Variants of a minibinder against an MBL fold metallo-hydrolase

The target is an MBL fold metallo-hydrolase from Bacillota.

Target sequence: MEATYDLFTIKTQCMTFVNYSYLGIDKSSLKAFVVDPSWDVSQLVHKLKLHNASLEAVLLTHSHFDHTNMVNKLEMLYQPTVYLSKTEAEYYRYHCTRLRTVEDMDIIRVGDTPITCLLTPGHTPGSVCYWGGDNLFSGDTVFIEGCGICDSEGGSAEDMYYSIQRLIQLIPANVRVYPGHSFGEPPGREMSYLYKKNLYFQIDDINHFVKYRNRKSNSKIFDFK

Starting minibinder, 63 residues: SDREELRRHLEKGREVLKKIKSDDEKMKYLAYLFMVAMAKYGKDPDLNRKIHQGMLRLNREAN

In silico complex, binder last:
């Protein structure tokens, strides 16, 4: 079965910040979605024009500033529907013009492309992974070589453990993972790669997981390994 | 207190943002405010949340 959409990885930078946004363009309708638009929309706008596509949806994995800061600009340009979990919107009091909240196992449809919302608390209480076809957009829940920090207010390393165990159970091994950040491996490694190379996928004891995730480190503030 | 210092940094940032006309320059300044706040206060769990909420508010007001 051929994929229902084309995927484009968009790396954005502002000062020292590096984020990944992901553009999906539904093949049948040329309706598009973007995951976590941040810092600069010029690449996104260019791709949409090049492919004669219309931005219909913004999918927010969570409400942190570095994942959401281009939403207002995209609302001005395209008036998309903006999706964020109900839990996240309430906890952070997130607001935008066309906000639609999602819950676990909700399906967002963009043309012929179904996208399943998987509530994965840990980094934030309302974090979501979006699962569309053979791609999992994991935000700051799962990185290729790590997982998001969980020790800020609203985070929970215990929740992250259960969220990752659930993803391991639900997501097929050949599904490619597209995180919000990456510092070593590029986005798009299969889940099976993470089984071998991501220590958080290998820790099967919650107490060890929590101790390891919350360990003190002399690394920089944005080191998510 | 660190909470009050963070509040003052964000408020001073709001005043500078009001003077910036370019959308690109606004985002660069917002990134600067975020970087400084995260470097100084980001490891404090309560203040980390307040940084993100404050930045969301500033971004909405500036754009």
């Amino acid at each position: 079965m051929e994929a229902t959409y084309d995927l484009f990885t968009i790396k954005t930078q502002c000062m020292t910040f590096v984020n990944y946004s992901y553009l999906g363009i539904d093949k049948s309708s040329l309706k598009a979605f973007v995951v976590d638009p941040s810092w600069d929309v010029s690449q996104l706008v260019h791709k949409l024009k090049l492919h004669n596509a219309s931005l219909e949806a913004v999918l927010l994995t969570h409400s942190h500033f570095d994942h959401t800061n281009m939403v207002n600009k995209l609302e001005m340009l395209y008036q998309p529907t903006v999706y964020l979990s109900k839990t996240e919107a309430e906890y952070y009091r997130y607001h935008c013009t066309r906000l639609r909240t999602v819950e676990d196992m909700d399906i967002i449809r963009v043309g012929d492309t179904p996208i399943t919302c998987l509530l994965t608390p840990g980094h934030t209480p309302g974090s979501v992974c979006y699962w569309g076809g053979d791609n999992l957009f994991s935000g700051d829940t799962v990185f290729i070589e790590g997982c998001g920090i969980c020790d800020s207010e609203g985070g929970s390393a215990e929740d992250m453990y259960y969220s990752i165990q659930r993803l391991i159970q639900l997501i097929p091994a050949n599904v490619r993972v597209y995180p919000g950040h990456s510092f070593g491996e590029p986005p798009g490694r299969e889940m099976s790669y993470l089984y071998k190379k991501n220590l958080y996928f290998q820790i099967d004891d919650i107490n060890h997981f929590v101790k390891y995730r919350n360990r003190k480190s002399n690394s920089k503030i944005f080191d998510f390994k | 207190s660190d909470r009050e210092e963070l509040r003052r940094h964000l408020e001073k940032g709001r005043e500078v943002l009001k003077k910036i006309k370019s959308d690109d320059e606004k985002m660069k300044y917002l990134a600067y405010l975020f970087m400084v706040a995260m470097a100084k206060y980001g490891k404090d769990p309560d203040l980390n949340r307040k940084i993100h909420q404050g930045m969301l508010r500033l971004n909405r007001e500036a754009n």

All structures here are modeled, and every effect on binding is a prediction drawn from them, not a measurement.

The predicted affinity conferred by F34Y roughly equals that of the starting design, which serves as the reference until a mutant improves on it. Phe34, in binder helix 2, lies against target Phe17, Phe65 and Asp66. Tyrosine keeps those contacts and adds a hydrogen bond to Asp66. Elsewhere, binder His52 loses its hydrogen bond to the backbone of target Phe65, and binder Asp24 is no longer near the like charge of target Asp40. The gains and losses may cancel.

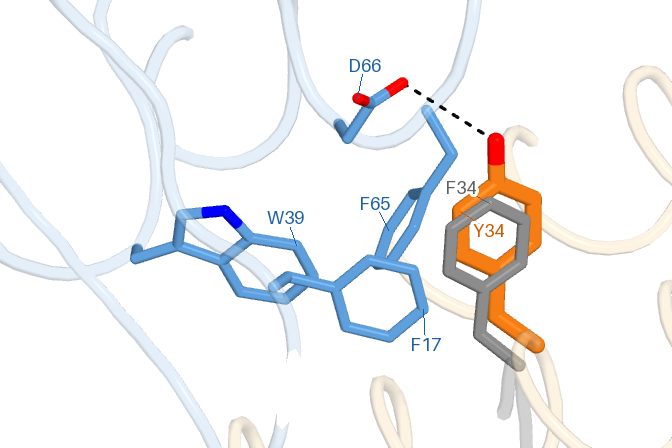
F34Y near target Phe17, Trp39, Phe65 and Asp66, with the old side chain in gray, the new one in orange and target residues in blue. In every panel, a dashed line is a polar contact in that particular model; the text follows the consensus of the predictions, so the two can differ.

With K43S/L56Q installed, the binder is expected to be about equivalent to the reference, which stays. Lys43, in a binder loop, only grazes target Ser219 and Ile221, and serine makes no lasting contact. In binder helix 3, Gln56 keeps the leucine's contact with target Tyr94 and adds hydrogen bonds to target Thr68 and the Ser63 backbone, while binder Asn59 stops packing against target Asn69. A polar side chain seems to fit at 56, though this pair brings no net gain.

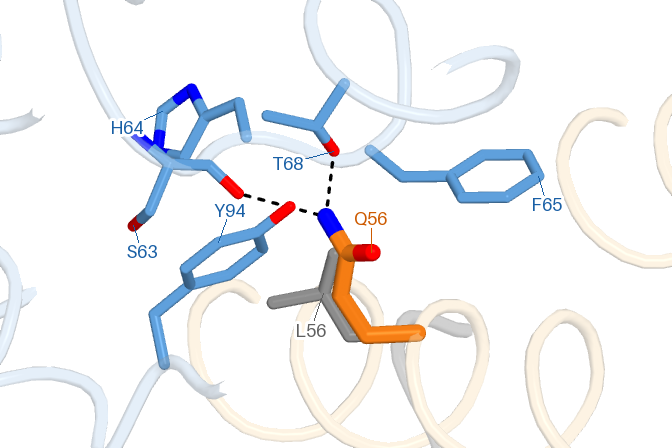
L56Q with target Ser63, His64, Phe65, Thr68 and Tyr94.

Here A31G/F34P lowers predicted binding sharply, and the pair is dropped. In the reference, Ala31 of binder helix 2 nestles among target Cys14, Met15, Phe17 and Trp39, with binder Phe34 one turn along. The mutant cannot be placed reliably on the target, so it has no contacts to compare. Proline removes both the aromatic ring and a backbone hydrogen-bond donor, and glycine adds flexibility, so together they may disrupt the helix.

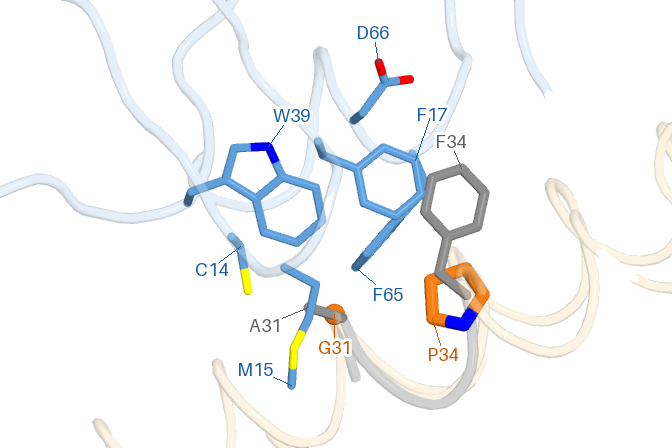
A31G/F34P with target Cys14, Met15, Phe17, Trp39, Phe65 and Asp66.

With P45S/M55I in place, the modeled binder appears to underperform the reference. Pro45, early in binder helix 3, rests on target Ser152 and shares a backbone hydrogen bond with target Glu153. Serine gives up both and simply lies against Glu153. Binder Ile55 meets target Phe65, as the methionine does. On helix 2, binder Ala31 loses target Cys14 and Met15, and binder Phe34 loses target Asp66. This suggests a shift in how the binder sits, which either replacement could cause.

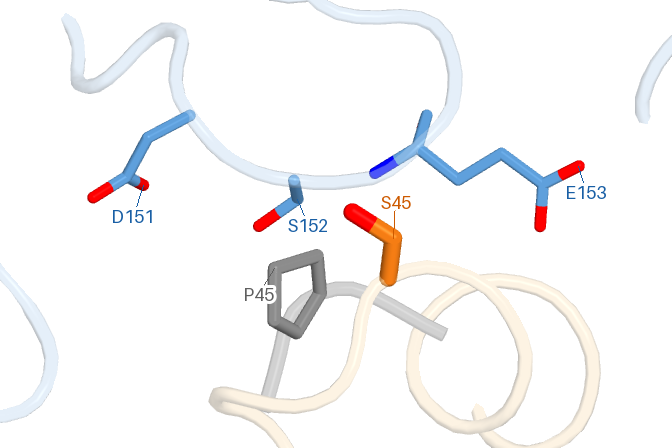
P45S beside target Asp151, Ser152 and Glu153.

The computed affinity conferred by M27Y trails that of the reference. Met27, in binder helix 2, reaches across target Trp39, Asn69 and Met70, whereas tyrosine retains only Met70. A flexible chain probably follows this surface better than a rigid ring. Binder Asp24 is again clear of target Asp40, but that evidently does not compensate.

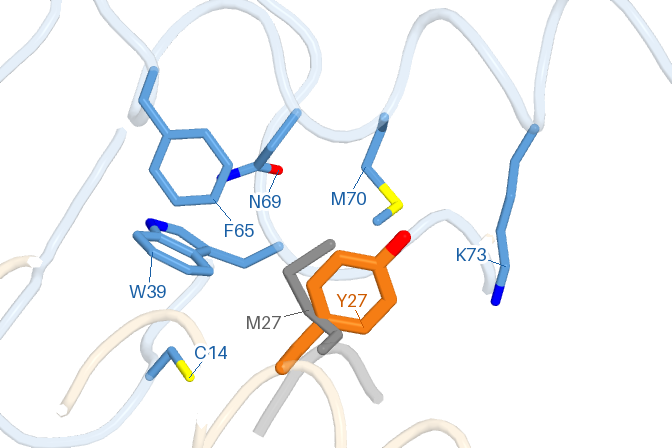
M27Y among target residues including Trp39, Asn69 and Met70.

With A31I/R49Y installed, the mutant is predicted to be an inferior binder. Of the alanine's target partners, Ile31 keeps only Trp39, which binder Met27 no longer reaches. In binder helix 3, Tyr49 still lies against target Tyr91, Tyr92 and Glu153, but lacks the arginine's salt bridge to Glu153 and hydrogen bond to the Tyr91 backbone. Helix 2 contacts also rearrange: the salt bridge to target Lys73 passes from binder Asp23 to Asp24, and binder Phe34 and Met35 pick up target Trp39 and Cys14, respectively. Crowding at 31 is plausible, but this mutant does not separate the replacements.

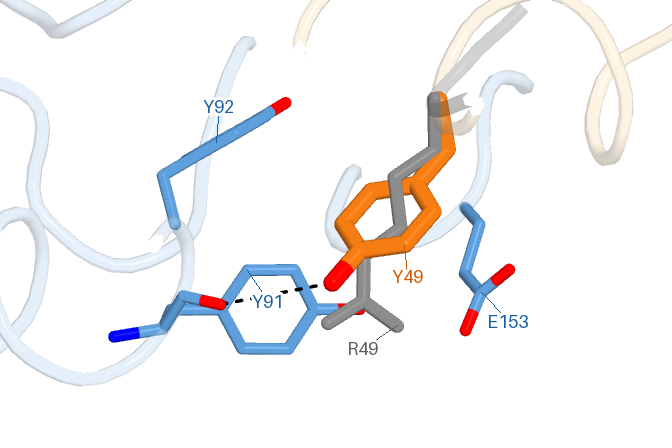
R49Y with target Tyr91, Tyr92 and Glu153.

Here R60T keeps predicted binding about steady and is not retained. Position 60 lies near the end of binder helix 3, where arginine and threonine alike only brush target Asn72, so there seems little to lose or gain in the exchange.

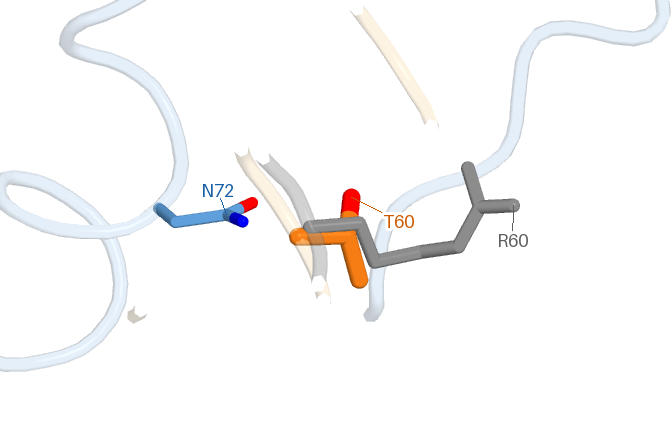
R60T beside target Asn72.

With A31M in place, the binder is predicted to fall far short of the reference. Like isoleucine, methionine touches target Trp39 but loses Cys14, Met15 and Phe17. The losses spread: binder Tyr32 leaves target Met15, binder His52 loses its bond to the target Phe65 backbone, and binder Asn59 no longer packs against target Asn69. This single replacement isolates position 31 and suggests that a long side chain there props the interface open.

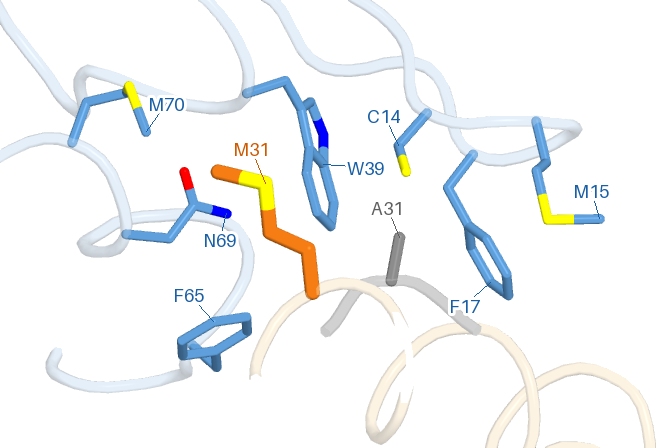
A31M among target residues including Cys14, Met15, Phe17 and Trp39.

The affinity expected from F34Y/L56A is about level with that of the reference, and neither replacement is kept. Binder Tyr34 again hydrogen bonds to target Asp66, while binder Ala56 falls out of reach of target Tyr94. Binder Ala31 and Met35 lose target Cys14 and Met15, respectively, and binder Arg49 loses its bond to the target Tyr91 backbone. Since F34Y alone is also neutral, the leucine at 56 probably contributes little.

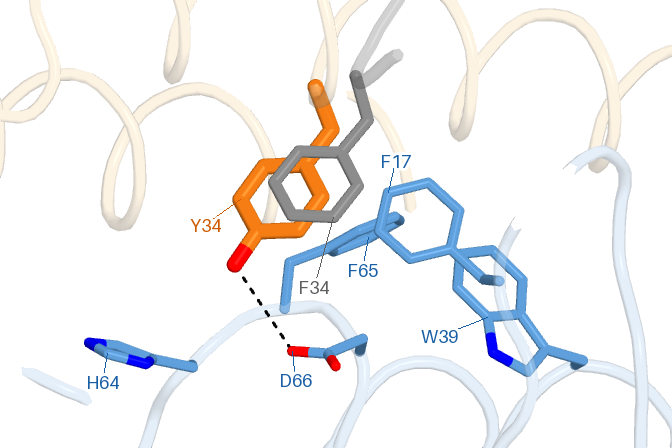
F34Y with target Phe17, Trp39, His64, Phe65 and Asp66.

With N59W installed, the mutant is expected to prove a weaker binder. Asn59, in binder helix 3, touches target Phe65 and Asn69 and hydrogen bonds to the Asn69 backbone. Tryptophan keeps that bond, spreads over target Asn69, Met70, Asn72 and Lys73, and adds a hydrogen bond to Asn72. Binder Arg60 also gains one to the target His95 backbone. However, position 59 leaves Phe65, binder Phe34 loses target Asp66, and binder Met35 loses target Met15. The added contacts may come at the expense of more valuable central packing.

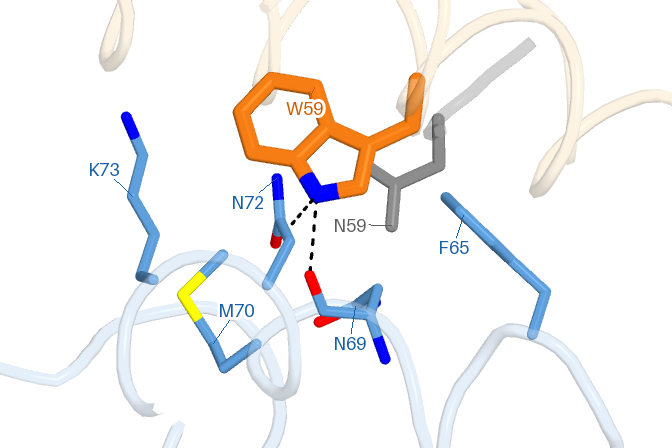
N59W with target Phe65, Asn69, Met70, Asn72 and Lys73.

Here L30Q raises predicted binding, and this mutant becomes the reference. Leu30, in binder helix 2, hardly reaches target Phe65, whereas glutamine settles against it. Binder Arg60 also comes to rest on target His95. Glutamine is longer and branches farther from the backbone, which may help it reach the ring. No new hydrogen bond appears, so improved packing is the likelier explanation.

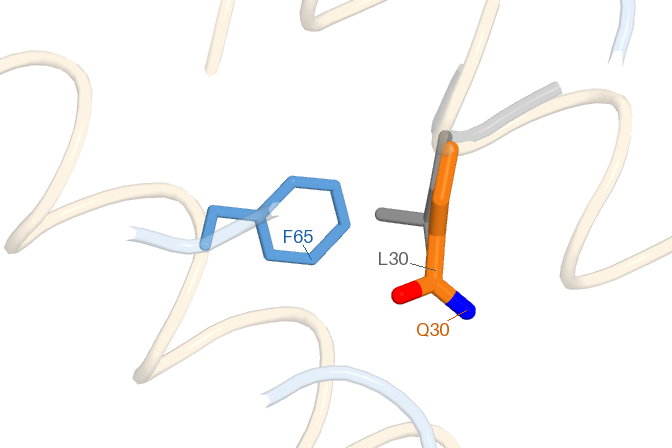
L30Q beside target Phe65.

With M27L/A31Y in place, the modeled binder appears to underperform the L30Q reference by a wide margin. No dependable bound arrangement emerges, so the new contacts are unknown. Tyrosine is probably too large for the space that alanine occupies among target Cys14, Met15, Phe17 and Trp39, in line with A31M. Leucine might also fail to span target Trp39, Asn69 and Met70 as methionine does, but its share cannot be separated.

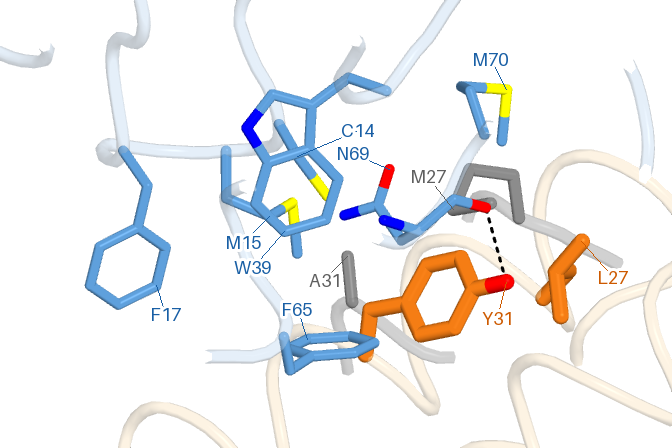
M27L/A31Y among target residues including Cys14, Met15, Phe17, Trp39, Asn69 and Met70.

The predicted affinity conferred by D46K exceeds that of the reference, which now becomes L30Q/D46K. Asp46, in binder helix 3, holds a negative charge close to that of target Glu153. Lysine makes only glancing contact with Glu153 and forms no salt bridge. The benefit probably comes from relieving repulsion, perhaps helped by loose attraction between opposite charges.

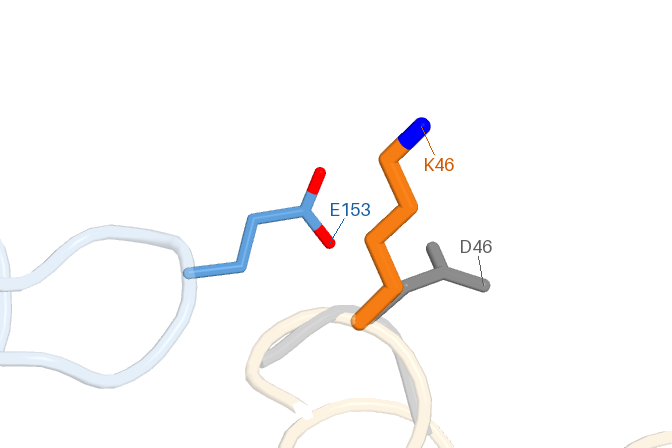
D46K beside target Glu153.

With R49A installed, the mutant is computed to be a roughly equivalent binder, and the reference keeps its arginine. Binder Arg49 hydrogen bonds to target Tyr91, lies against Tyr91, Tyr92 and Glu153, and forms a salt bridge with Glu153. Alanine merely skims Tyr92 and Glu153, while binder Pro45 trades packing against target Glu153 for Asp151. The contacts do not explain why so much can go at so little cost.

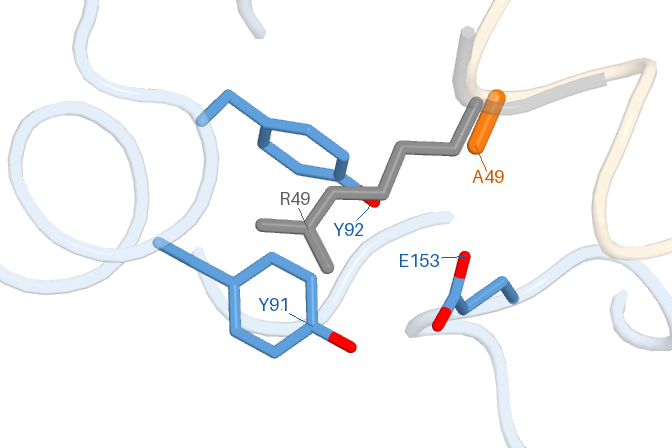
R49A with target Tyr91, Tyr92 and Glu153.

Here A31G/L56N raises predicted binding, and both replacements join the reference. Binder Gly31 only lightly touches target Cys14, Met15, Phe17 and Trp39, where alanine packs, and binder Phe34 now reaches Trp39. Binder Asn56 keeps the leucine's contact with target Tyr94 and adds hydrogen bonds to target Thr68 and the Ser63 backbone. Binder Tyr32 and Arg49 lose their packing against target Met15 and Glu153, respectively. Glycine may let helix 2 settle closer, and asparagine may suit the polar groups around it. Neither can take the credit alone, especially as glutamine makes the same bonds in the neutral K43S/L56Q mutant. The tolerance of glycine here does point to proline as the likelier problem in A31G/F34P.

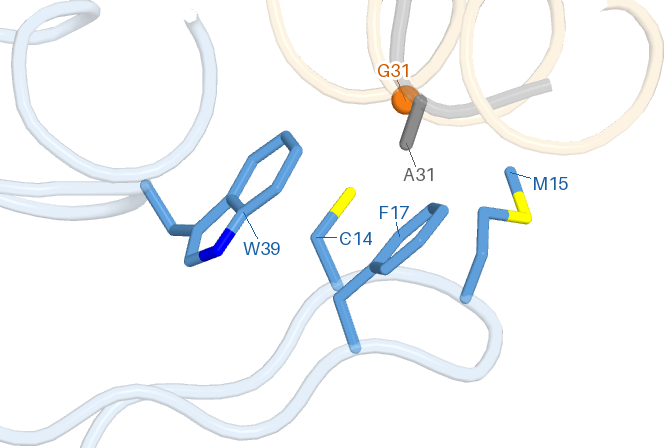
A31G with target Cys14, Met15, Phe17 and Trp39.

The best design overall is L30Q/A31G/D46K/L56N. It is predicted to bind far better than the starting design, and its interface is modeled with confidence.

Final sequence: SDREELRRHLEKGREVLKKIKSDDEKMKYQGYLFMVAMAKYGKDPKLNRKIHQGMNRLNREAN

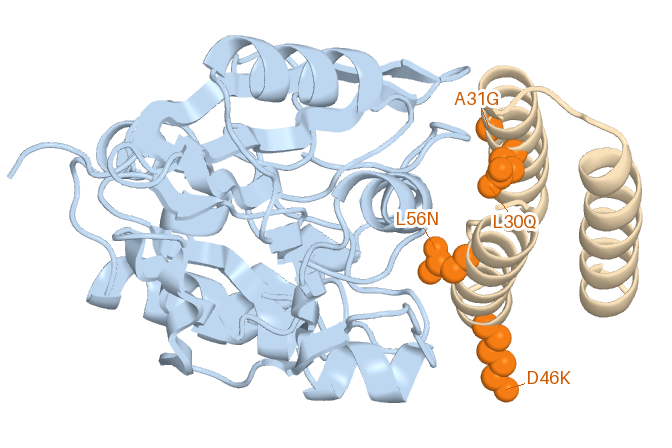
The whole final complex, with the target in pale blue, the binder in pale orange and the side chains that differ from the start as orange spheres.

The predictions favor a binder whose helix 2 lies close against the target's nonpolar patch of Met15, Phe17, Trp39, Phe65 and Met70. On the binder, that means a flexible methionine at 27, glutamine at 30, alanine or glycine at 31, and an aromatic ring at 34, with Met35 packing alongside. Along helix 3, the favored design keeps Pro45 against target Ser152 and Glu153, and His52, Met55 and a compact Asn59 around target His64, Phe65 and Asn69. It has lysine at 46 and, together with Gly31, an asparagine at 56 that bonds to target Ser63 and Thr68. Binder positions 49 and 60 make polar contacts in the final model, yet each accepts a smaller residue where tested. The predictions argue against bulk at binder position 31 above all, and also against proline at 34, tyrosine at 27, tryptophan at 59 and a negative charge beside target Glu153.